A tryptophan in a proline-rich loop is the landmark of this binding site, which also extends across several helices of the target, a bacterial cytokinin riboside 5'-monophosphate phosphoribohydrolase. An 81-residue minibinder with two helices was varied against it one substitution at a time, and each design was compared with the template, the best design up to that point. All structures and all gains or losses in binding were computed, and none was checked by experiment.

Target sequence: MRLAVYTGASLGSDPLFPEAARAFATTLAHRGVGVVYGGGHVGLMGVVADAALAAGGEVVGVMPQSLVDDETAHTGLTELRIVRTMHERKAEMAALADGFVALPGGLGTLEEIFEAWTWLQVGVHAKPVGFLDVAGYWRPLLDAVASMSAAGLVRPEYRDAAVVAQDADELLARFAAWEAPRRRWSEPPVPGADAPAVRPAPRM

Starting binder sequence: SRMTPEQLDNALAFLKLHLFFMTNTLGNLQEELADAKNSPKKDKDEIRDLEYYIGIAERVIADLEEAIDKVEDEMERQRRQ

Folding the sequences together gives this model.
């Protein structure tokens, strides 16, 4: 089993961020859960990779060639997969992973987790999506989603499909019990086309 | 349930950011589709899958634009009270 971990290229200002990232990655490794991530060696990305490797865990990085050329790649990973584009990076990470989790991060982290969450809503995949809510980092975002759902602008089953956890063991337990919500639309967006194959998350 | 002005501002910011991300995703998928159609390999399964994802991205964008319109209409309504 592997989780896609989205997080920041910086450590952030709160020492709880690297502490939680390290604890999270260490626990995943101790539970035999592999990490799939962007392949970088800096910031919280580097903290996650280093902690998982130090605990004997599998760490797979996915990185476009241009970022490898910029010397951003982590050199000690279990595997580094090189792709051509940022879109291919996200697609490859999703294909390798059985679920997705966002740790604290910036706009790039938001883009990654929003794409995974959106693809879940429309049935592109049936894998769990989660947030590790370190010291309330994700609360403003989650409150906005809750308000929109209360106003009828976001379906409650999709709001509720996202897992919000305080640590790795809570996240893993919630992912193991997780069931995909029903699809957002009853009709295919391309008439006559079959949906690409969807790989459900393994039971944990 | 009636949203406060702060809740409306936050929802609008979220929706606009999501729209920006999905617009970038659509552009990337369209570029990949063009590349696949121009490739000597002409992988028909890849082309079909890309067209499916483009259709999904377009529907998501339309739904986000509609939601943005609803939030903006409610903000306008509250400003007139």
């Amino acid at each position: 089993m592997r989780l896609a971990v989205y997080t920041g290229a910086s450590l952030g200002s709160d020492p709880l961020f690297p502490e939680a990232a390290r604890a999270f990655a260490t626990t995943l490794a101790h539970r035999g859960v592999g990490v799939v991530y962007g392949g970088g060696h800096v910031g919280l990305m580097g903290v996650v990779a280093d902690a998982a490797l130090a605990a004997g865990g599998e760490v797979v990085g996915v990185m476009p060639q241009s970022l490898v050329d910029d010397e951003t790649a982590h050199t000690g990973l279990t595997e580094l997969r090189i792709v051509r584009t940022m879109h291919e990076r996200k697609a490859e990470m999703a294909a390798l992973a059985d679920g997705f989790v966002a740790l604290p991060g910036g706009l790039g982290t938001l883009e990654e987790i929003f794409e995974a969450w959106t693809w879940l809503q429309v049935g592109v995949h049936a894998k769990p999506v989660g947030f590790l809510d370190v010291a309330g980092y994700w609360r403003p975002l989650l409150d906005a989603v809750a308000s929109m759902s209360a106003a009828g602008l976001v379906r409650p089953e999709y709001r509720d499909a996202a897992v919000v956890a305080q640590d790795a063991d809570e996240l893993l337990a919630r992912f193991a019990a997780w069931e995909a919500p029903r699809r957002r639309w009853s009709e295919p967006p391309v008439p006559g086309a079959d949906a690409p194959a969807v790989r459900p998350a393994p039971r944990m | 349930s009636r949203m406060t002005p702060e809740q409306l501002d936050n929802a609008l910011a979220f929706l606009k950011l999501h729209l920006f991300f999905m617009t970038n995703t659509l552009g990337n998928l369209q570029e990949e589709l063009a590349d696949a159609k121009n490739s000597p390999k002409k992988d028909k399964d890849e082309i079909r899958d890309l067209e499916y994802y483009i259709g999904i991205a377009e529907r998501v964008i339309a739904d986000l634009e509609e939601a943005i319109d609803k939030v903006e209409d409610e903000m306008e309504r509250q400003r007139r009270q």

## Design 1: H18L

H18, in the binder's first helix, lay against target F114 and formed a hydrogen bond with target T118. With leucine in its place, the design was inferior by the score. The complex could not be modelled reliably, so the reason remained uncertain, although leucine lacks both the ring and the hydrogen-bonding nitrogens of histidine.

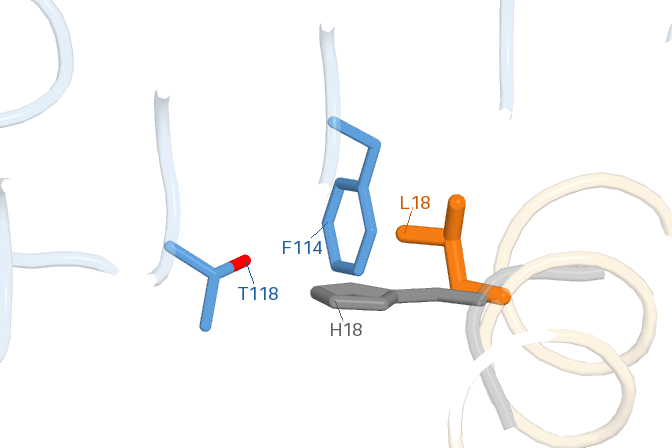
H18L is shown with the old side chain in gray, the new one in orange, and target F114 and T118 in blue. In every panel, a dashed line is a polar contact in that particular model; a bond that most other predictions lack is treated as absent in the text.

## Design 2: A57W

Tryptophan replaced A57, a second-helix residue that only grazed target W119. The score judged the result inferior. The new ring rested on target T118 and W119, and binder F14 gained target A144, but binder I56 lost W119 and binder A11 lost target M148. The added bulk probably made its contacts at the expense of existing ones.

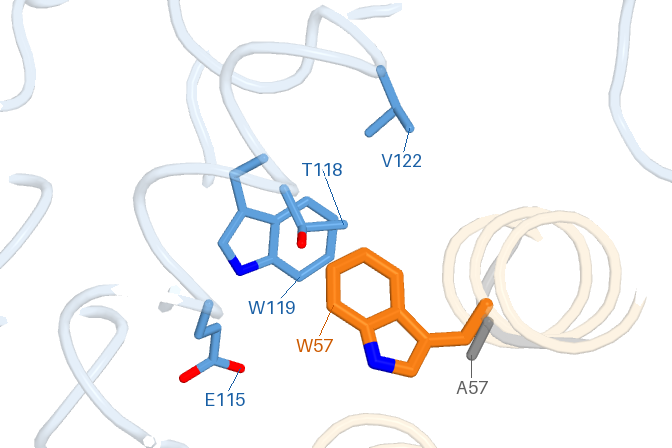
A57W is shown with target E115, T118, W119 and V122.

## Design 3: F21L

F21 of the first helix, nestled among target L110, E111 and F114, was changed to leucine. This design was inferior to the template. No trustworthy placement of the binder emerged, but the result suggested that a smaller hydrophobic group could not stand in for the aromatic ring.

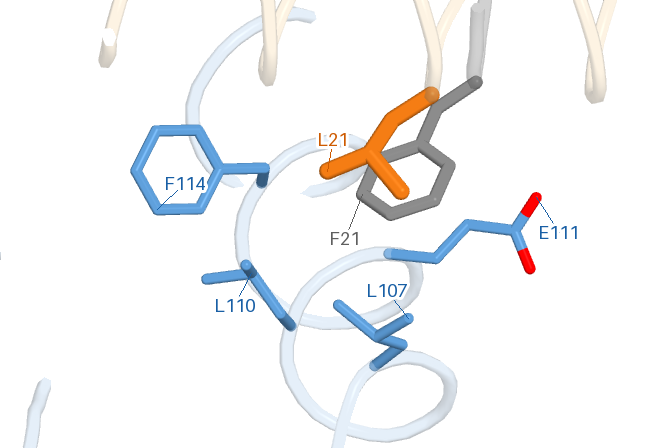
F21L appears beside target L107, L110, E111 and F114.

## Design 4: I56V

In the second helix, I56 touched target W119, V122, V124 and P189. Shortening it to valine left the score about the same, and the substitution was not kept. Valine held all of these partners except V124, while binder Y52 gained target V190, so one carbon appeared dispensable.

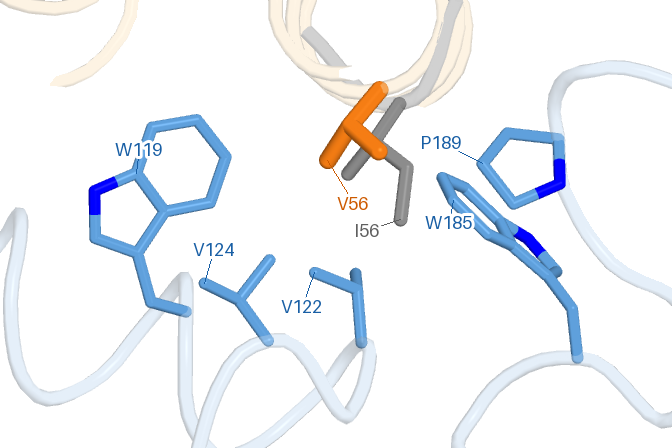
I56V is shown with target W119, V122, V124, W185 and P189.

## Design 5: F21K

Lysine was next placed at binder position 21, where the phenyl ring met target L110, E111 and F114. By the score, the design was far inferior. Its binding geometry was too uncertain to interpret. Both leucine and lysine removed the ring, and lysine may have paid a further price for bringing a charge to a largely hydrophobic patch, despite the nearby glutamate.

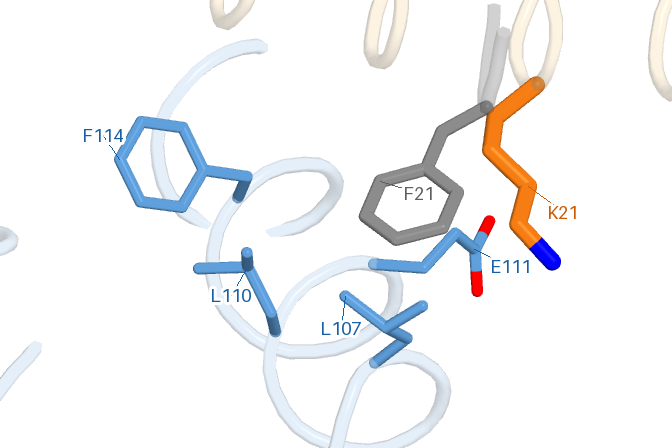
F21K is drawn with target L107, L110, E111 and F114.

## Design 6: D49F

D49 of the second helix, which rested on target P196, became phenylalanine. The design scored level with the template and was set aside. The ring retained P196 and reached target R199 and P200, but wider contact with this end of the chain brought no predicted advantage.

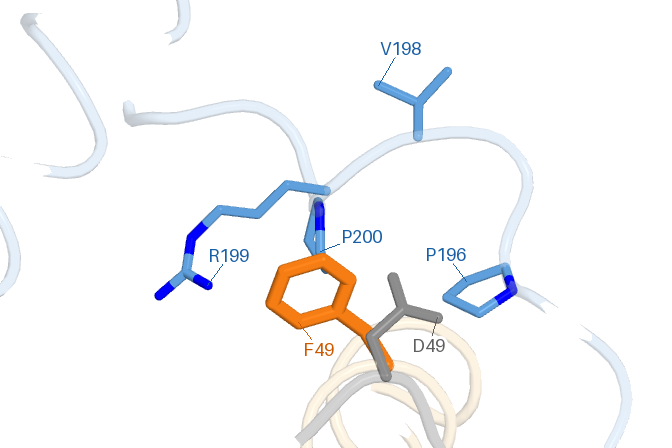
D49F is shown near target P196, V198, R199 and P200.

## Design 7: E51D

Aspartate replaced E51, a second-helix residue that just brushed target V190. The score hardly moved, and the template stood. The shorter side chain had no lasting contact with the target, as might be expected of a position at the margin of the interface.

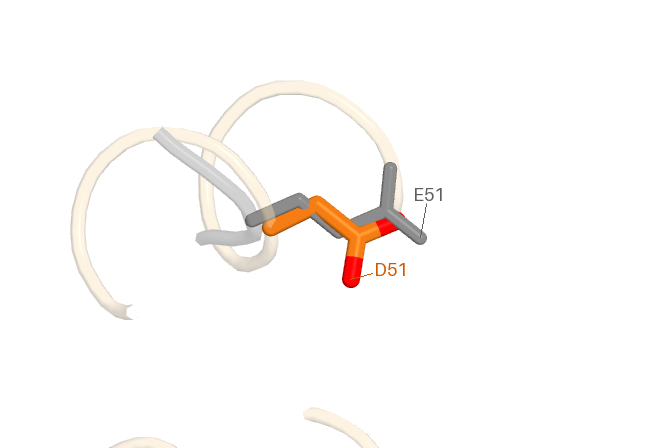
E51D is shown with no target residue near enough to draw.

## Design 8: M22Q

M22 of the first helix leaned on target W119 and was exchanged for glutamine, which is similar in length but polar. The design was far superior by the score and became the template.

Q22 made no steady contact with the target. In addition, binder E32, Y53 and I56 lost their packing against target H87, V124 and W119, respectively, so the contacts did not explain the gain. Glutamine may have suited a partly solvated position or let the helices settle differently.

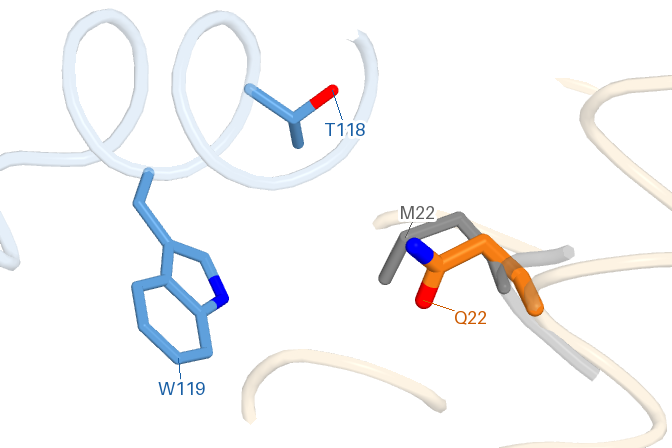
M22Q appears with target T118 and W119.

## Design 9: Y53F

In the new template, Y53 of the second helix touched target H87, W119 and P196. Phenylalanine, which lacks only the hydroxyl group, gave a superior score and was carried forward with Q22. F53 kept those partners and added target V124, which binder I56 gave up, while binder Y52 gained target P189. Without a hydroxyl to solvate, the ring probably fitted more easily against the nonpolar surface.

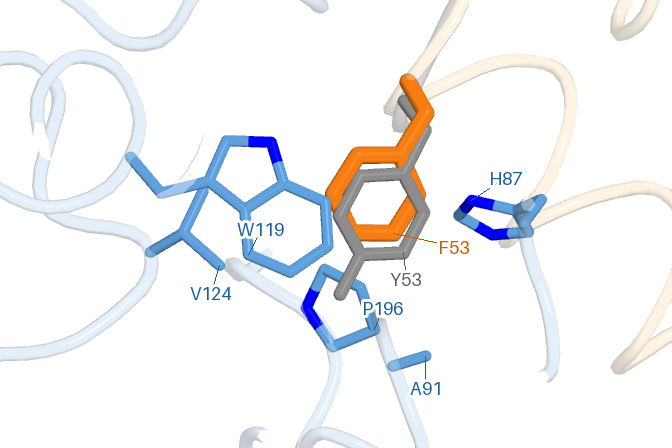
Y53F is shown among target H87, A91, W119, V124 and P196.

## Design 10: S1M

The binder's N-terminal S1, in a loop that skimmed target A150 and A151, was changed to methionine. The two designs were comparable by the score, so serine stayed. Methionine lay against target A151 and L153, but contacts made by a presumably mobile chain end may be worth little.

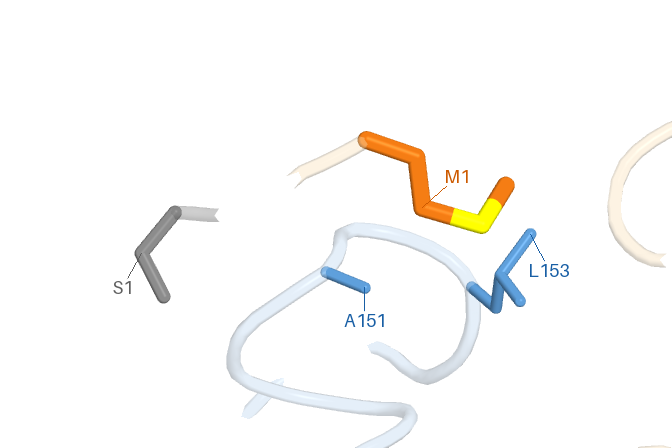
S1M is shown with target A151 and L153, with the old binder superimposed on the new pose.

## Design 11: Q7G

Glycine replaced Q7, which packed against target S147 and hydrogen-bonded to it from early in the first helix. The substitution proved inferior by the score. G7 scarcely reached S147, and other contacts shifted: binder N10 and A67 gained target A144 and L153, respectively, and binder F14 traded target V145 for P140. Both the lost hydrogen bond and the low helix propensity of glycine could have contributed.

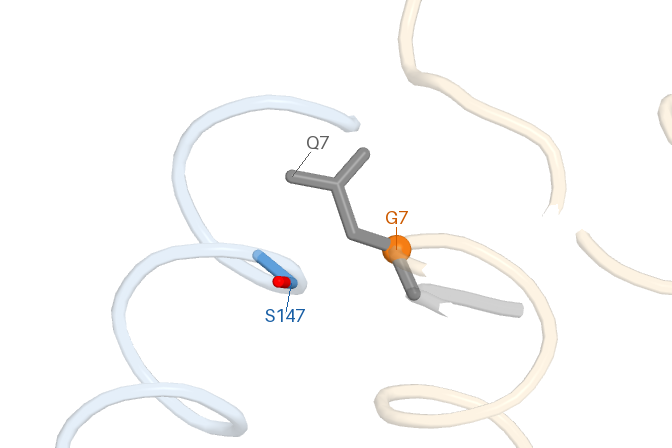
Q7G is drawn beside target S147.

## Design 12: F14M

F14 of the first helix occupied a hydrophobic patch formed by target F114, L141, V145 and M148. Methionine there scored much like the template and was not adopted. It touched F114, L141 and A144 of the target, while binder F53 lost target P196. A flexible nonpolar chain apparently served about as well as a ring here.

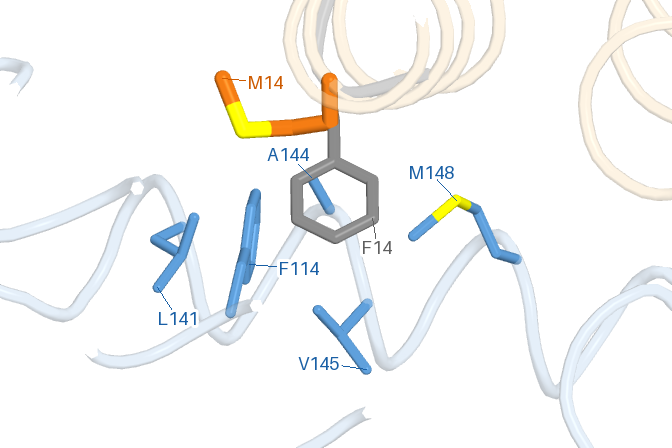
F14M is shown with target F114, L141, A144, V145 and M148.

## Design 13: D49E

Binder D49, still resting on target P196, was lengthened by one methylene group to glutamate. The score rated this design superior, and it became the template. E49 kept P196 and also reached target H87, packing against it and forming a hydrogen bond, although binder F53 lost P196. Since phenylalanine had made no difference at this position, the gain probably came from a polar group with sufficient reach rather than from size alone.

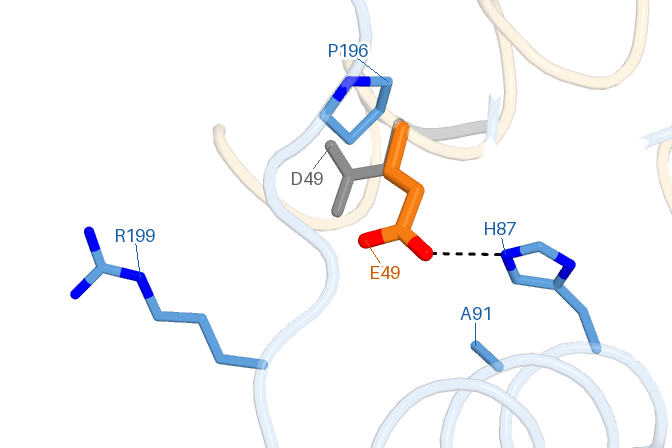
D49E appears with target H87, A91, P196 and R199.

## Design 14: I56A

Binder I56, which now contacted target V122, W185 and P189, was cut back to alanine. An inferior score followed. Alanine retained only V122, and binder F21 lost target L107; new contacts by binder Y52, F53 and D63 evidently did not compensate. Given that valine had been tolerated in the starting template, the position seemed to need a branched hydrophobic group of about that size or more.

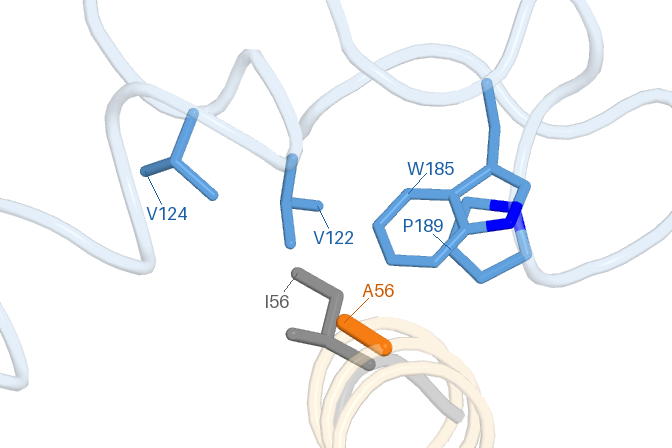
I56A is shown with target V122, V124, W185 and P189.

## Design 15: Y52R

Arginine replaced Y52, a second-helix residue lying along target P189, A195 and P196. The score was essentially unchanged, and tyrosine was retained. R52 made only glancing contact with target V124, and binder I56 lost target V122. The contacts did not explain why these losses were tolerated, though packing on a flexible loop may have contributed little.

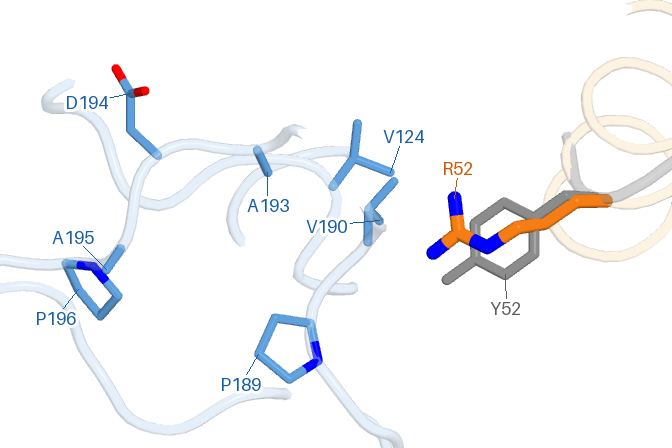
Y52R is drawn with target residues including V124, P189, A195 and P196.

## Design 16: D63M

D63 of the second helix formed a salt bridge with target R184 and a hydrogen bond with target W185, the loop tryptophan. The methionine variant was inferior by the score. It lay against both residues but made neither polar interaction, suggesting that nonpolar contact was a poor exchange for the carboxylate.

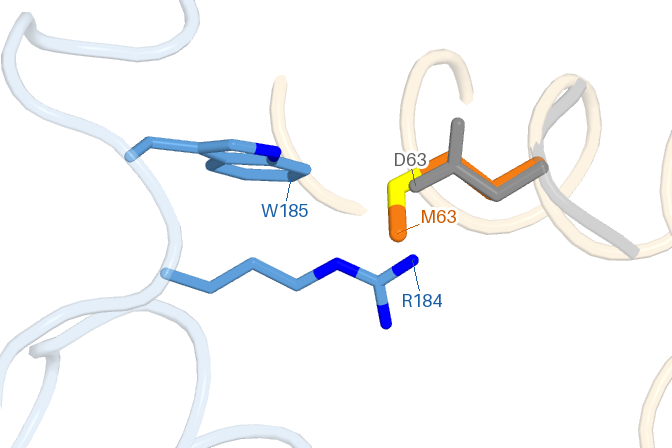
D63M is shown beside target R184 and W185.

## Design 17: A67Y

A67, farther along the second helix, had no persistent contact with the target and was changed to tyrosine. The score placed the design below the template. The ring reached target L153, and binder M3 gained target M148, so the contacts did not account for the inferior result. The cost may have come from accommodating a bulky ring or from losing a helix-favoring alanine.

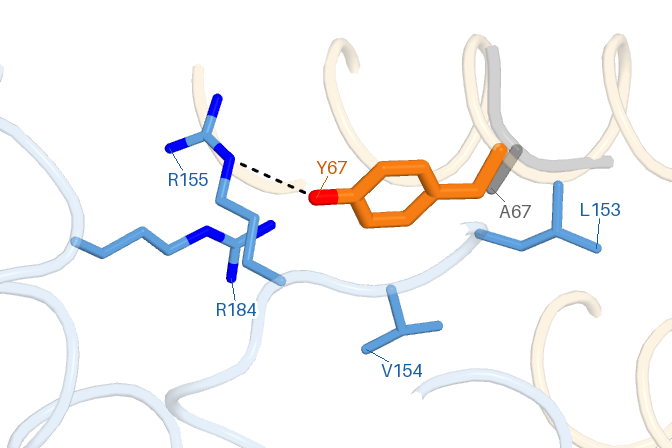
A67Y appears with target L153, V154, R155 and R184.

## The resulting binder

The best design carried M22Q+D49E+Y53F. It was far superior to the starting binder by the score, and its interface was predicted with confidence.

Final binder sequence: SRMTPEQLDNALAFLKLHLFFQTNTLGNLQEELADAKNSPKKDKDEIRELEYFIGIAERVIADLEEAIDKVEDEMERQRRQ

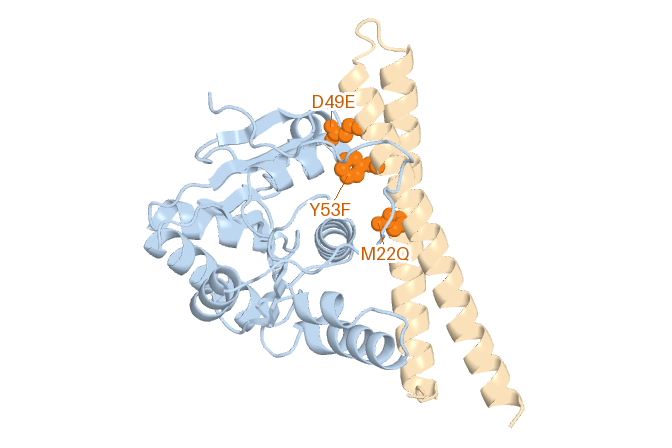
The final complex is shown with the target in pale blue, the binder in pale orange, and the side chains of M22Q+D49E+Y53F as orange spheres.

Along the binder's first helix, the predictions favored an aromatic ring at position 21 and histidine at 18, both against target F114. A large nonpolar residue at 14, either phenylalanine or methionine, covered the adjoining patch, and glutamine at 7 supplied a hydrogen bond to target S147. At position 22, glutamine was strongly preferred to methionine despite having no steady partner.

Along the second helix, the predictions favored a hydrophobic center flanked by acidic residues. Phenylalanine at 53 met target H87, W119 and V124, and isoleucine at 56 met target V122, W185 and P189, with valine an acceptable alternative in the starting template. On one side, glutamate at 49 reached target H87; on the other, aspartate at 63 paired with target R184 and W185.

The changes to avoid, by these predictions, were leucine at 18, leucine or especially lysine at 21, glycine at 7, alanine at 56, methionine at 63, and large rings in place of the alanines at 57 and 67. Extra nonpolar contact at the edges, from positions 1 and 49, did not improve predicted binding.